The target is a glutaredoxin domain-containing protein.

Target sequence: MIKVYTTEGCPWCTKAKTYLKTKGIVFQELNIEKDEKARDEMVRKSNQRGVPVLDIDGSIIIGFNKPAIDEAINL

Starting binder: SNNYEDFMNASEEEQKKWLIKKAKEIDPRMARVLEEAFRAMEDASDDDRQELIQWARYLLQKYRNDPEKFEEKIKKYLKKKQ

Predicted starting complex, target first:
Amino acid sequence: MIKVYTTEGCPWCTKAKTYLKTKGIVFQELNIEKDEKARDEMVRKSNQRGVPVLDIDGSIIIGFNKPAIDEAINL
Amino acid sequence: SNNYEDFMNASEEEQKKWLIKKAKEIDPRMARVLEEAFRAMEDASDDDRQELIQWARYLLQKYRNDPEKFEEKIKKYLKKKQ
């Protein structure tokens, strides 16, 4: 399962989602402004409050980090 | 607080200085690797320079106890971007 934690109007979140879509990757988008449980989950997983955060099968990636995403999806 | 957002709101030069400072605190070898990498990429596109910054930030965290692996990953990235 792949999750992307986002907020509205987040340019780096948009870049992350677009990159995953370009790779044909299905993911669940969780808006932390609208979903308090998702926010708490993200903070717990990443130990910080900024977005985007990607959870790629348990690998936590903070921010739009293309090489880190590539590493996680190729494993 | 929004640590990632604060980092991204800083200028590119402030981001690089922060990463070099953190690398020196962990291992001076990592700092030298980053200084070389930032110099090697100074004429790259804005997107590629920012990509290197994000990769370096991630690698410093992940390989803080393995300077050789840190260097390997950075150099592999640079070779790919030549």
């Amino acid at each position: 399962m792949i999750k992307v934690y986002t907020t509205e109007g987040c340019p780096w979140c948009t870049k992350a989602k677009t990159y995953l879509k370009t790779k044909g990757i299905v993911f669940q988008e969780l808006n932390i402004e609208k979903d308090e449980k998702a926010r708490d989950e993200m903070v717990r997983k990443s130990n910080q409050r900024g977005v985007p955060v990607l959870d790629i099968d348990g690998s936590i990636i903070i921010g739009f980090n293309k090489p880190a995403i590539d590493e996680a999806i190729n494993l | 607080s929004n640590n990632y957002e604060d980092f991204m709101n800083a200028s590119e030069e402030e981001q690089k200085k922060w990463l070099i400072k953190k690398a020196k605190e962990i291992d001076p070898r990592m700092a030298r690797v980053l200084e070389e990498a930032f110099r090697a990429m100074e004429d790259a596109s804005d997107d590629d320079r920012q990509e290197l910054i994000q990769w370096a930030r991630y690698l410093l965290q992940k390989y803080r106890n393995d300077p050789e692996k840190f260097e390997e990953k950075i150099k592999k990235y640079l070779k790919k971007k030549q």

All structures and effects on binding described here are computer predictions, not measurements.

Q: The binder's Q61, in helix 4, has no consistent contact with the target. What does Q to R at position 61 do?

A: Predicted affinity rises, and this design becomes the incumbent, the best so far, on which the next is built. R61 brushes the target's S46, I60 and I62, while the binder's Y4 gains a backbone hydrogen bond to the target's Q48. Arginine's longer reach may help, though its contacts are light.

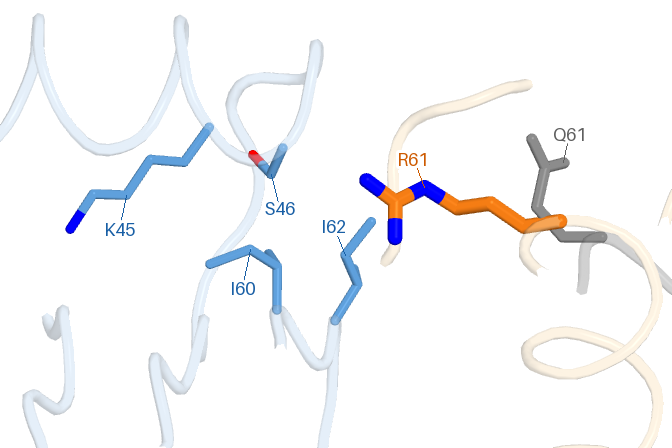
Q to R at position 61 near the target's K45, S46, I60 and I62, with the old side chain gray, the new one orange and target residues blue. The close-ups each come from a single predicted structure, whose polar contacts are dashed; the description keeps to bonds found in a majority of the models.

Q: The binder's M8, in helix 1, rests against the target's W12, and its Y77, in helix 5, against P67. What follows from M to L at position 8 with Y to F at position 77?

A: Computed binding goes down sharply, and no reliable bound arrangement emerges. Branched leucine may fit less well than flexible methionine, or the tyrosine hydroxyl may matter, but the two effects cannot be separated.

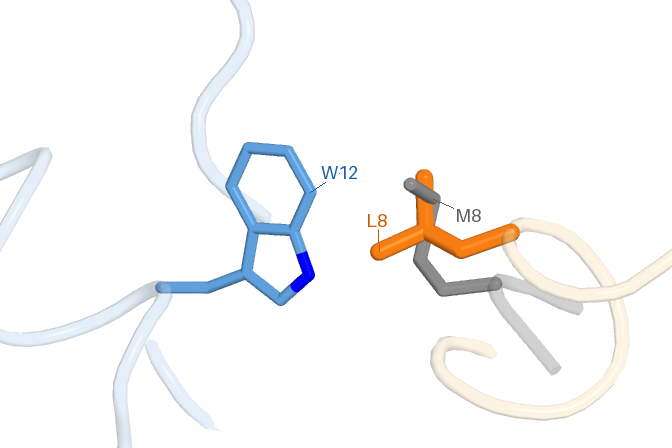
M to L at position 8, with the target's W12.

Q: The binder's Q50, in helix 4, makes no lasting target contact. How does Q to R at position 50 fare?

A: It brings a predicted loss. R50 reaches the target's W12, but the backbone hydrogen bond from the binder's Y4 to the target's Q48 disappears. The added contact may come at the cost of shifting helix 1.

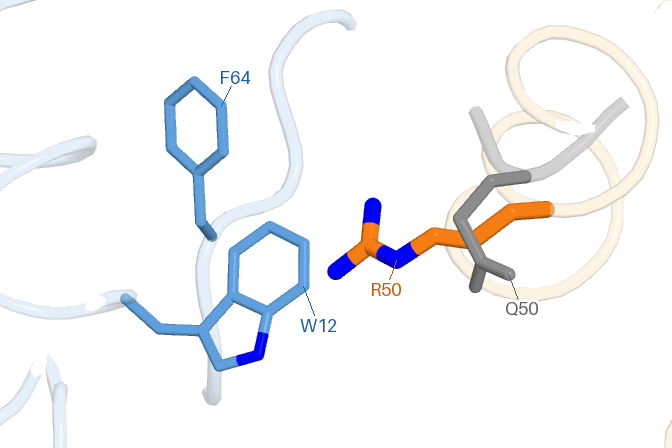
Q to R at position 50, with the target's W12 and F64.

Q: The binder's R64 sits in a loop without steady contact with the target. What about R to P at position 64?

A: Predicted affinity increases, making this the incumbent. The proline also stays clear of the target, but the binder's R61 now hydrogen-bonds to the backbone of the target's K45. Proline restricts backbone motion, so it may steady the loop just after helix 4.

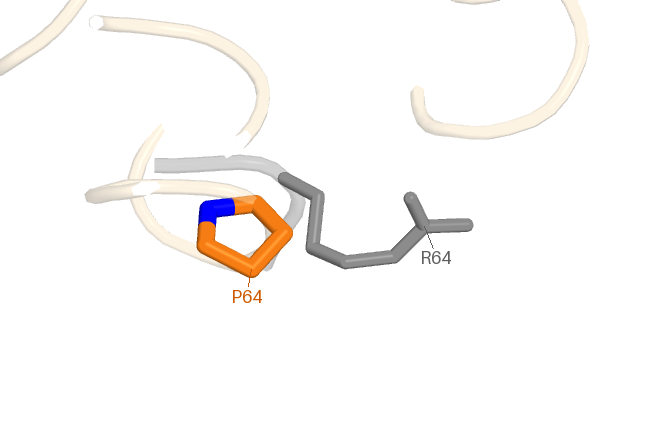
R to P at position 64, with no target residue near enough to show.

Q: The binder's E51, in helix 4, lies against the target's P67, while its E72, in helix 5, has no regular target contact. What comes of E to D at position 51 with E to K at position 72?

A: The pair yields a predicted gain, and both substitutions are carried forward. D51 keeps the P67 contact and adds a salt bridge to the target's K66. K72 stays off the target, and the binder's Y4 loses its bond to the target's Q48. The shorter acid may place its charge better, although this design cannot apportion the credit.

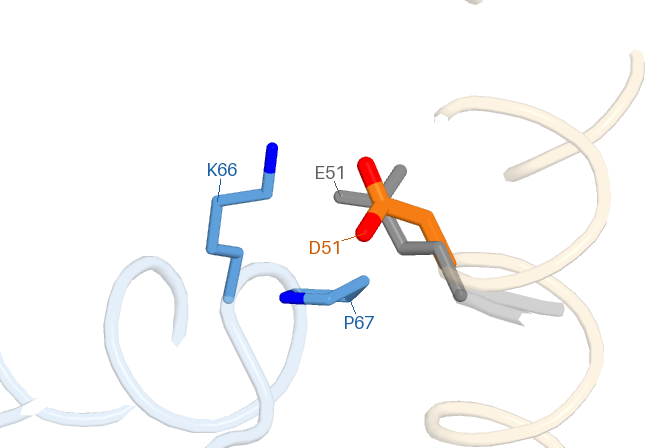
E to D at position 51, with the target's K66 and P67.

Q: In the incumbent, Y4 of helix 1 touches the target's W12, P52 and G63 and hydrogen-bonds to the backbone of F64. What happens with Y to L at position 4?

A: Computed binding goes up, and this design takes over as incumbent. L4 settles against the target's G50, V51, I62 and G63. The binder's M8 now reaches the target's F64, and its N9 hydrogen-bonds to W12. A smaller, nonaromatic side chain seems to let helix 1 sit more snugly.

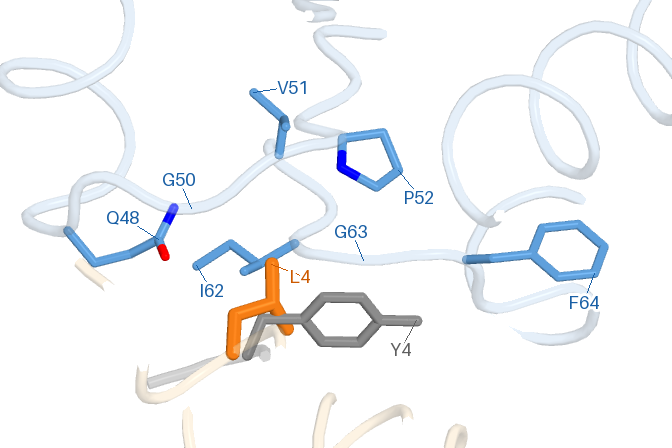
Y to L at position 4, with the target's G50, V51, P52, I62, G63 and F64.

Q: The binder's L4 nestles against the target's G50, V51, I62 and G63. What is the effect of L to F at position 4?

A: Predicted affinity falls. F4 touches the target's W12, G63 and F64, much as tyrosine did, and the binder loses both M8's contact with F64 and N9's bond to W12. Either aromatic ring apparently competes with these neighbors for the same patch.

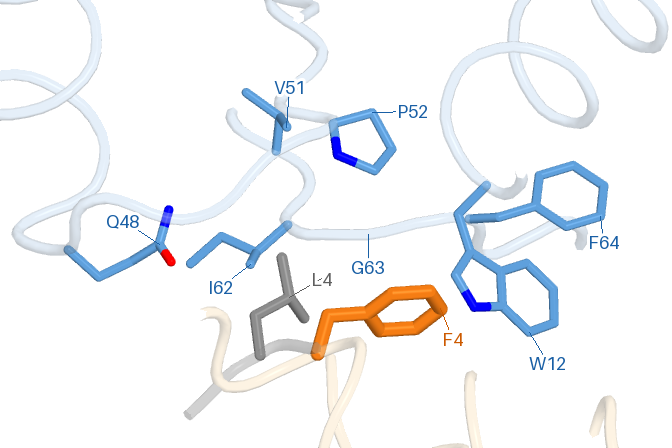
L to F at position 4, with the target's W12, V51, I62, G63 and F64.

Q: The binder's S1, at its N-terminal tip, grazes the target's Q48, R49 and G50, and its Y58, in helix 4, leans on A68. What do S to T at position 1 and Y to L at position 58 do together?

A: The result is a large predicted loss. T1 has no persistent contact, and L58 only skims the target's N65 and A68. Leucine may be too small to cover the surface the ring did, but either substitution could contribute.

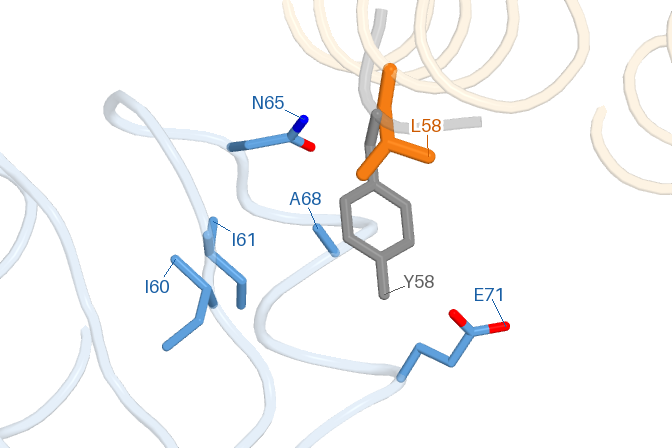
Y to L at position 58, with the target's I60, I61, N65, A68 and E71.

Q: The binder's Q54, in helix 4, sits against the target's N65 and makes a backbone hydrogen bond with it. How does Q to T at position 54 turn out?

A: Predicted affinity decreases steeply. T54 keeps those interactions and even adds a hydrogen bond to N65, while the binder's M8 loses the target's F64. The contacts hardly explain so large a drop; threonine's branching close to the backbone may suit the helix poorly.

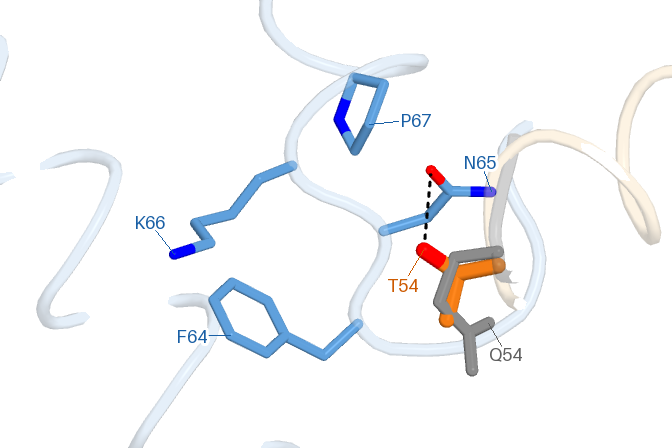
Q to T at position 54, with the target's F64, N65, K66 and P67.

Q: Starting again from the binder's Q54, which meets the target's N65, what does Q to E at position 54 bring?

A: Computed binding goes down. E54 holds N65 and also touches the target's P67, and the binder's R61 bonds to the backbone of the target's K45. However, the binder's D51 and K73 lose their salt bridges to K66 and E71, and its Y77 leaves P67. A second acid a helical turn from D51 may disturb the local charge pairing.

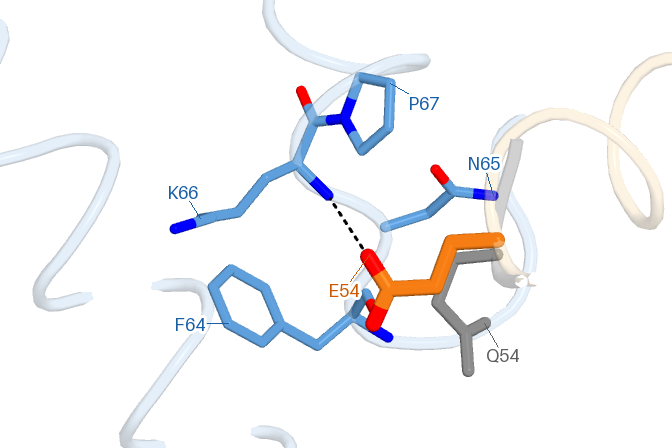
Q to E at position 54, with the target's F64, N65, K66 and P67.

Q: The binder's D51 touches the target's K66 and P67 and forms a salt bridge with K66. What about D to H at position 51?

A: Predicted affinity falls a long way, and the binder cannot be placed on the target with confidence. Histidine is bulkier and mostly neutral, so it probably cannot replace aspartate beside the lysine.

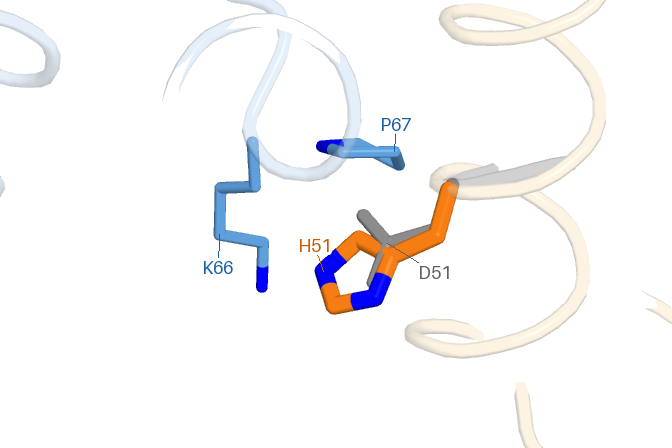
D to H at position 51, laid onto the incumbent's pose, with the target's K66 and P67.

Q: The binder's W55, in helix 4, covers the target's P67, A68 and E71. What results from W to H at position 55?

A: There is a heavy predicted loss, and the docking becomes uncertain. Tryptophan offers a broad nonpolar face to proline and alanine, which the smaller, more polar histidine is unlikely to match.

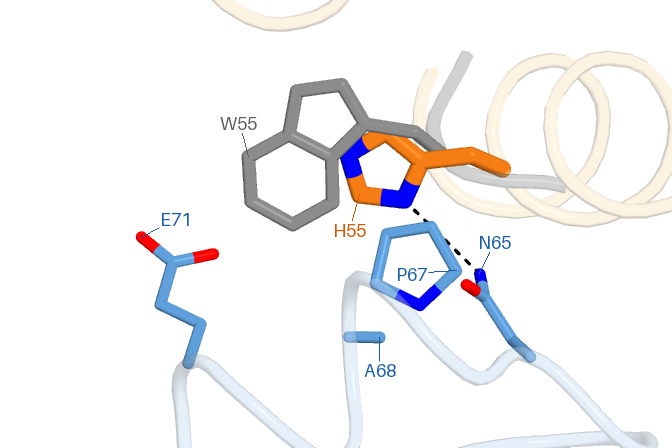
W to H at position 55, with the target's N65, P67, A68 and E71.

Q: With the binder's D51 lying by the target's P67 and paired with K66, how does D to M at position 51 do?

A: Computed binding drops sharply, leaving no trustworthy model of the complex. Methionine is longer and uncharged, and any nonpolar contact it offers seems a poor exchange for the salt bridge.

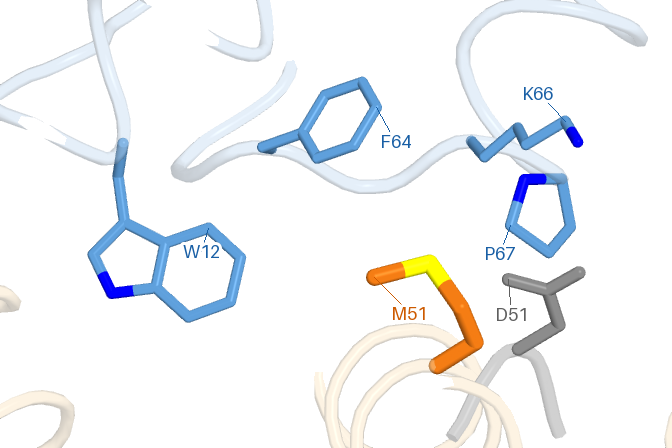
D to M at position 51, with the target's W12, F64, K66 and P67.

Q: What happens to the same binder aspartate's hold on the target's K66 and P67 with D to S at position 51?

A: Predicted affinity decreases greatly. S51 only brushes P67, and the K66 salt bridge is gone. The binder's K73 and Y77 also let go of the target's E71 and P67, although its Q54 gains P67 and its R61 bonds to the backbone of K45. Being small and polar is apparently not enough here.

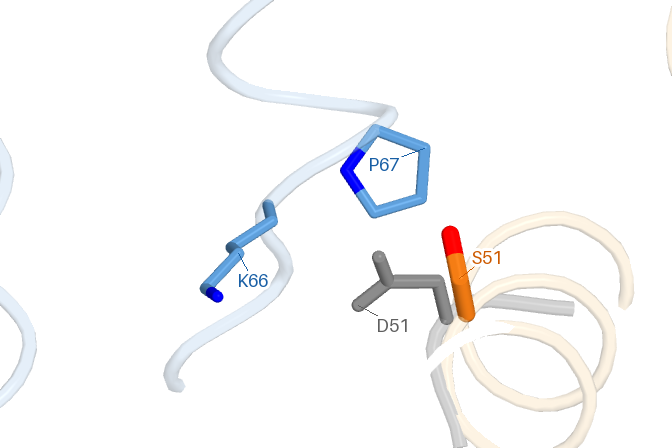
D to S at position 51, with the target's K66 and P67.

Q: The binder's D51, next to the target's K66 and P67, began as glutamate. What does D to E at position 51 do now?

A: A large predicted loss follows, with no dependable binding pose. The charge is unchanged, so length seems to matter too. This supports a role for aspartate in the earlier paired gain. Glutamate was tolerated in the starting binder, however, so its cost probably depends on the substitutions made since.

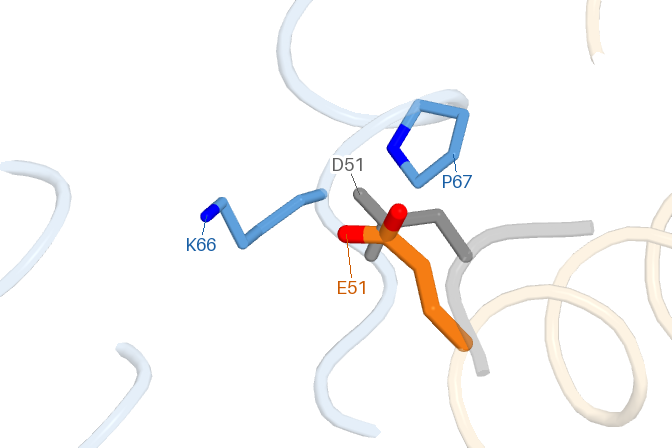
D to E at position 51, with the target's K66 and P67.

Q: The binder's N9, in helix 1, hydrogen-bonds to the target's W12, and its R61 lies along I62. What comes of N to I at position 9 with R to F at position 61?

A: Computed binding goes far down. I9 cannot form the side-chain hydrogen bond and loses steady contact, while F61 touches the target's I60 and I62. The binder's M8 leaves F64, and its D51 no longer forms a salt bridge with K66. Swapping polar groups for nonpolar ones may unseat the binder, but neither substitution can be singled out.

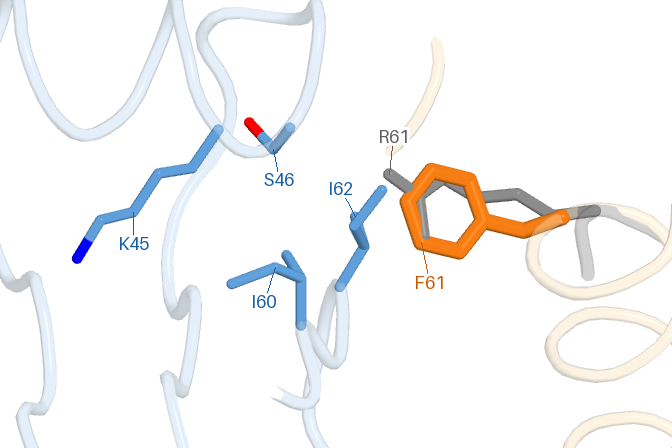
R to F at position 61, with the target's K45, S46, I60 and I62.

Q: The binder's M8 now touches both W12 and F64 of the target. What is the effect of M to F at position 8?

A: Predicted affinity falls steeply. F8 keeps W12 but meets G63 in place of F64, and the binder's N9 loses its bond to W12. Methionine's flexible, unbranched chain probably fits against these aromatic residues in a way a rigid ring cannot.

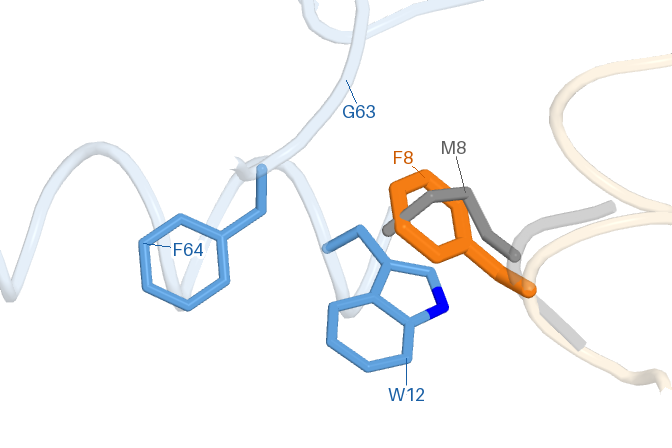
M to F at position 8, with the target's W12, G63 and F64.

Q: The binder's S1 lightly touches the target's Q48, R49 and G50. What does S to G at position 1 do?

A: Computed binding is about unchanged, and the incumbent stays. G1 makes no steady contact, so the serine's light touch seems dispensable. That hints, without proving it, that position 58 drove the earlier loss when both were changed.

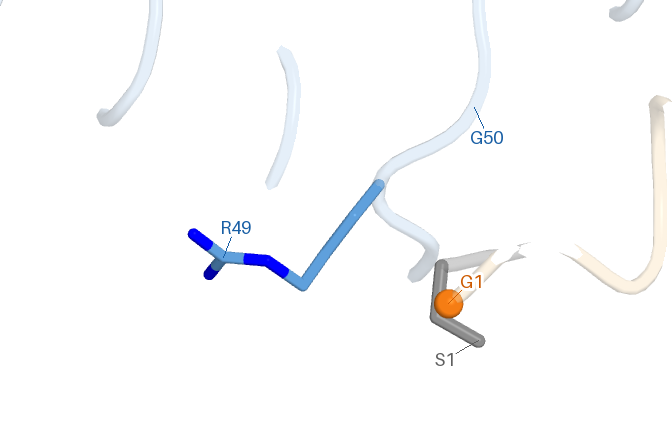
S to G at position 1, with the target's R49 and G50.

The best design overall shows a large predicted gain over the start and has a confidently modelled interface. It carries Y to L at position 4, E to D at position 51, Q to R at position 61, R to P at position 64 and E to K at position 72.

Final binder: SNNLEDFMNASEEEQKKWLIKKAKEIDPRMARVLEEAFRAMEDASDDDRQDLIQWARYLLRKYPNDPEKFEKKIKKYLKKKQ

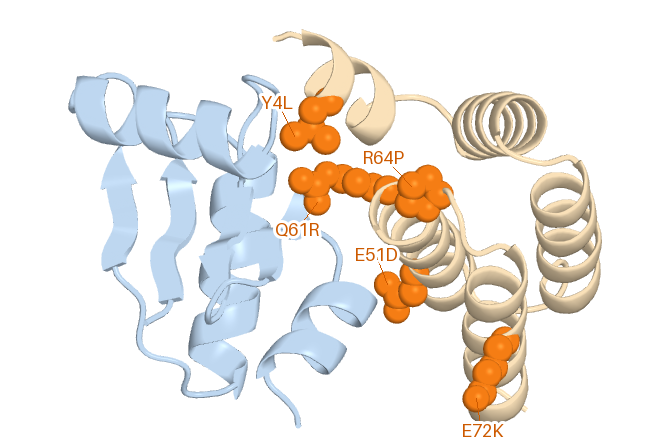
The whole final complex, with the target pale blue, the binder pale orange and side chains that differ from the start as orange spheres.

In binder helix 1, the predictions favor leucine at position 4 against the target's G50, V51, I62 and G63, and flexible methionine at position 8 against W12 and F64, with N9 hydrogen-bonding to W12. Aromatic rings at positions 4 and 8 are best avoided.

In helix 4, they favor a short acid at position 51 for the target's K66, glutamine at 54 for N65, and tryptophan at 55 over P67, A68 and E71. Arginine suits position 61 beside I62, and proline suits the loop at 64. The binder's Y58 on A68, Y77 on P67, K73 paired with E71 and R57 bonded to the backbone of I62 complete the modelled interface, though none was changed alone.

The predictions argue against a longer or uncharged residue at binder position 51, threonine or glutamate at 54, histidine at 55 and arginine at 50. A new contact is not reliably a predicted gain, especially when it displaces those its neighbors already make.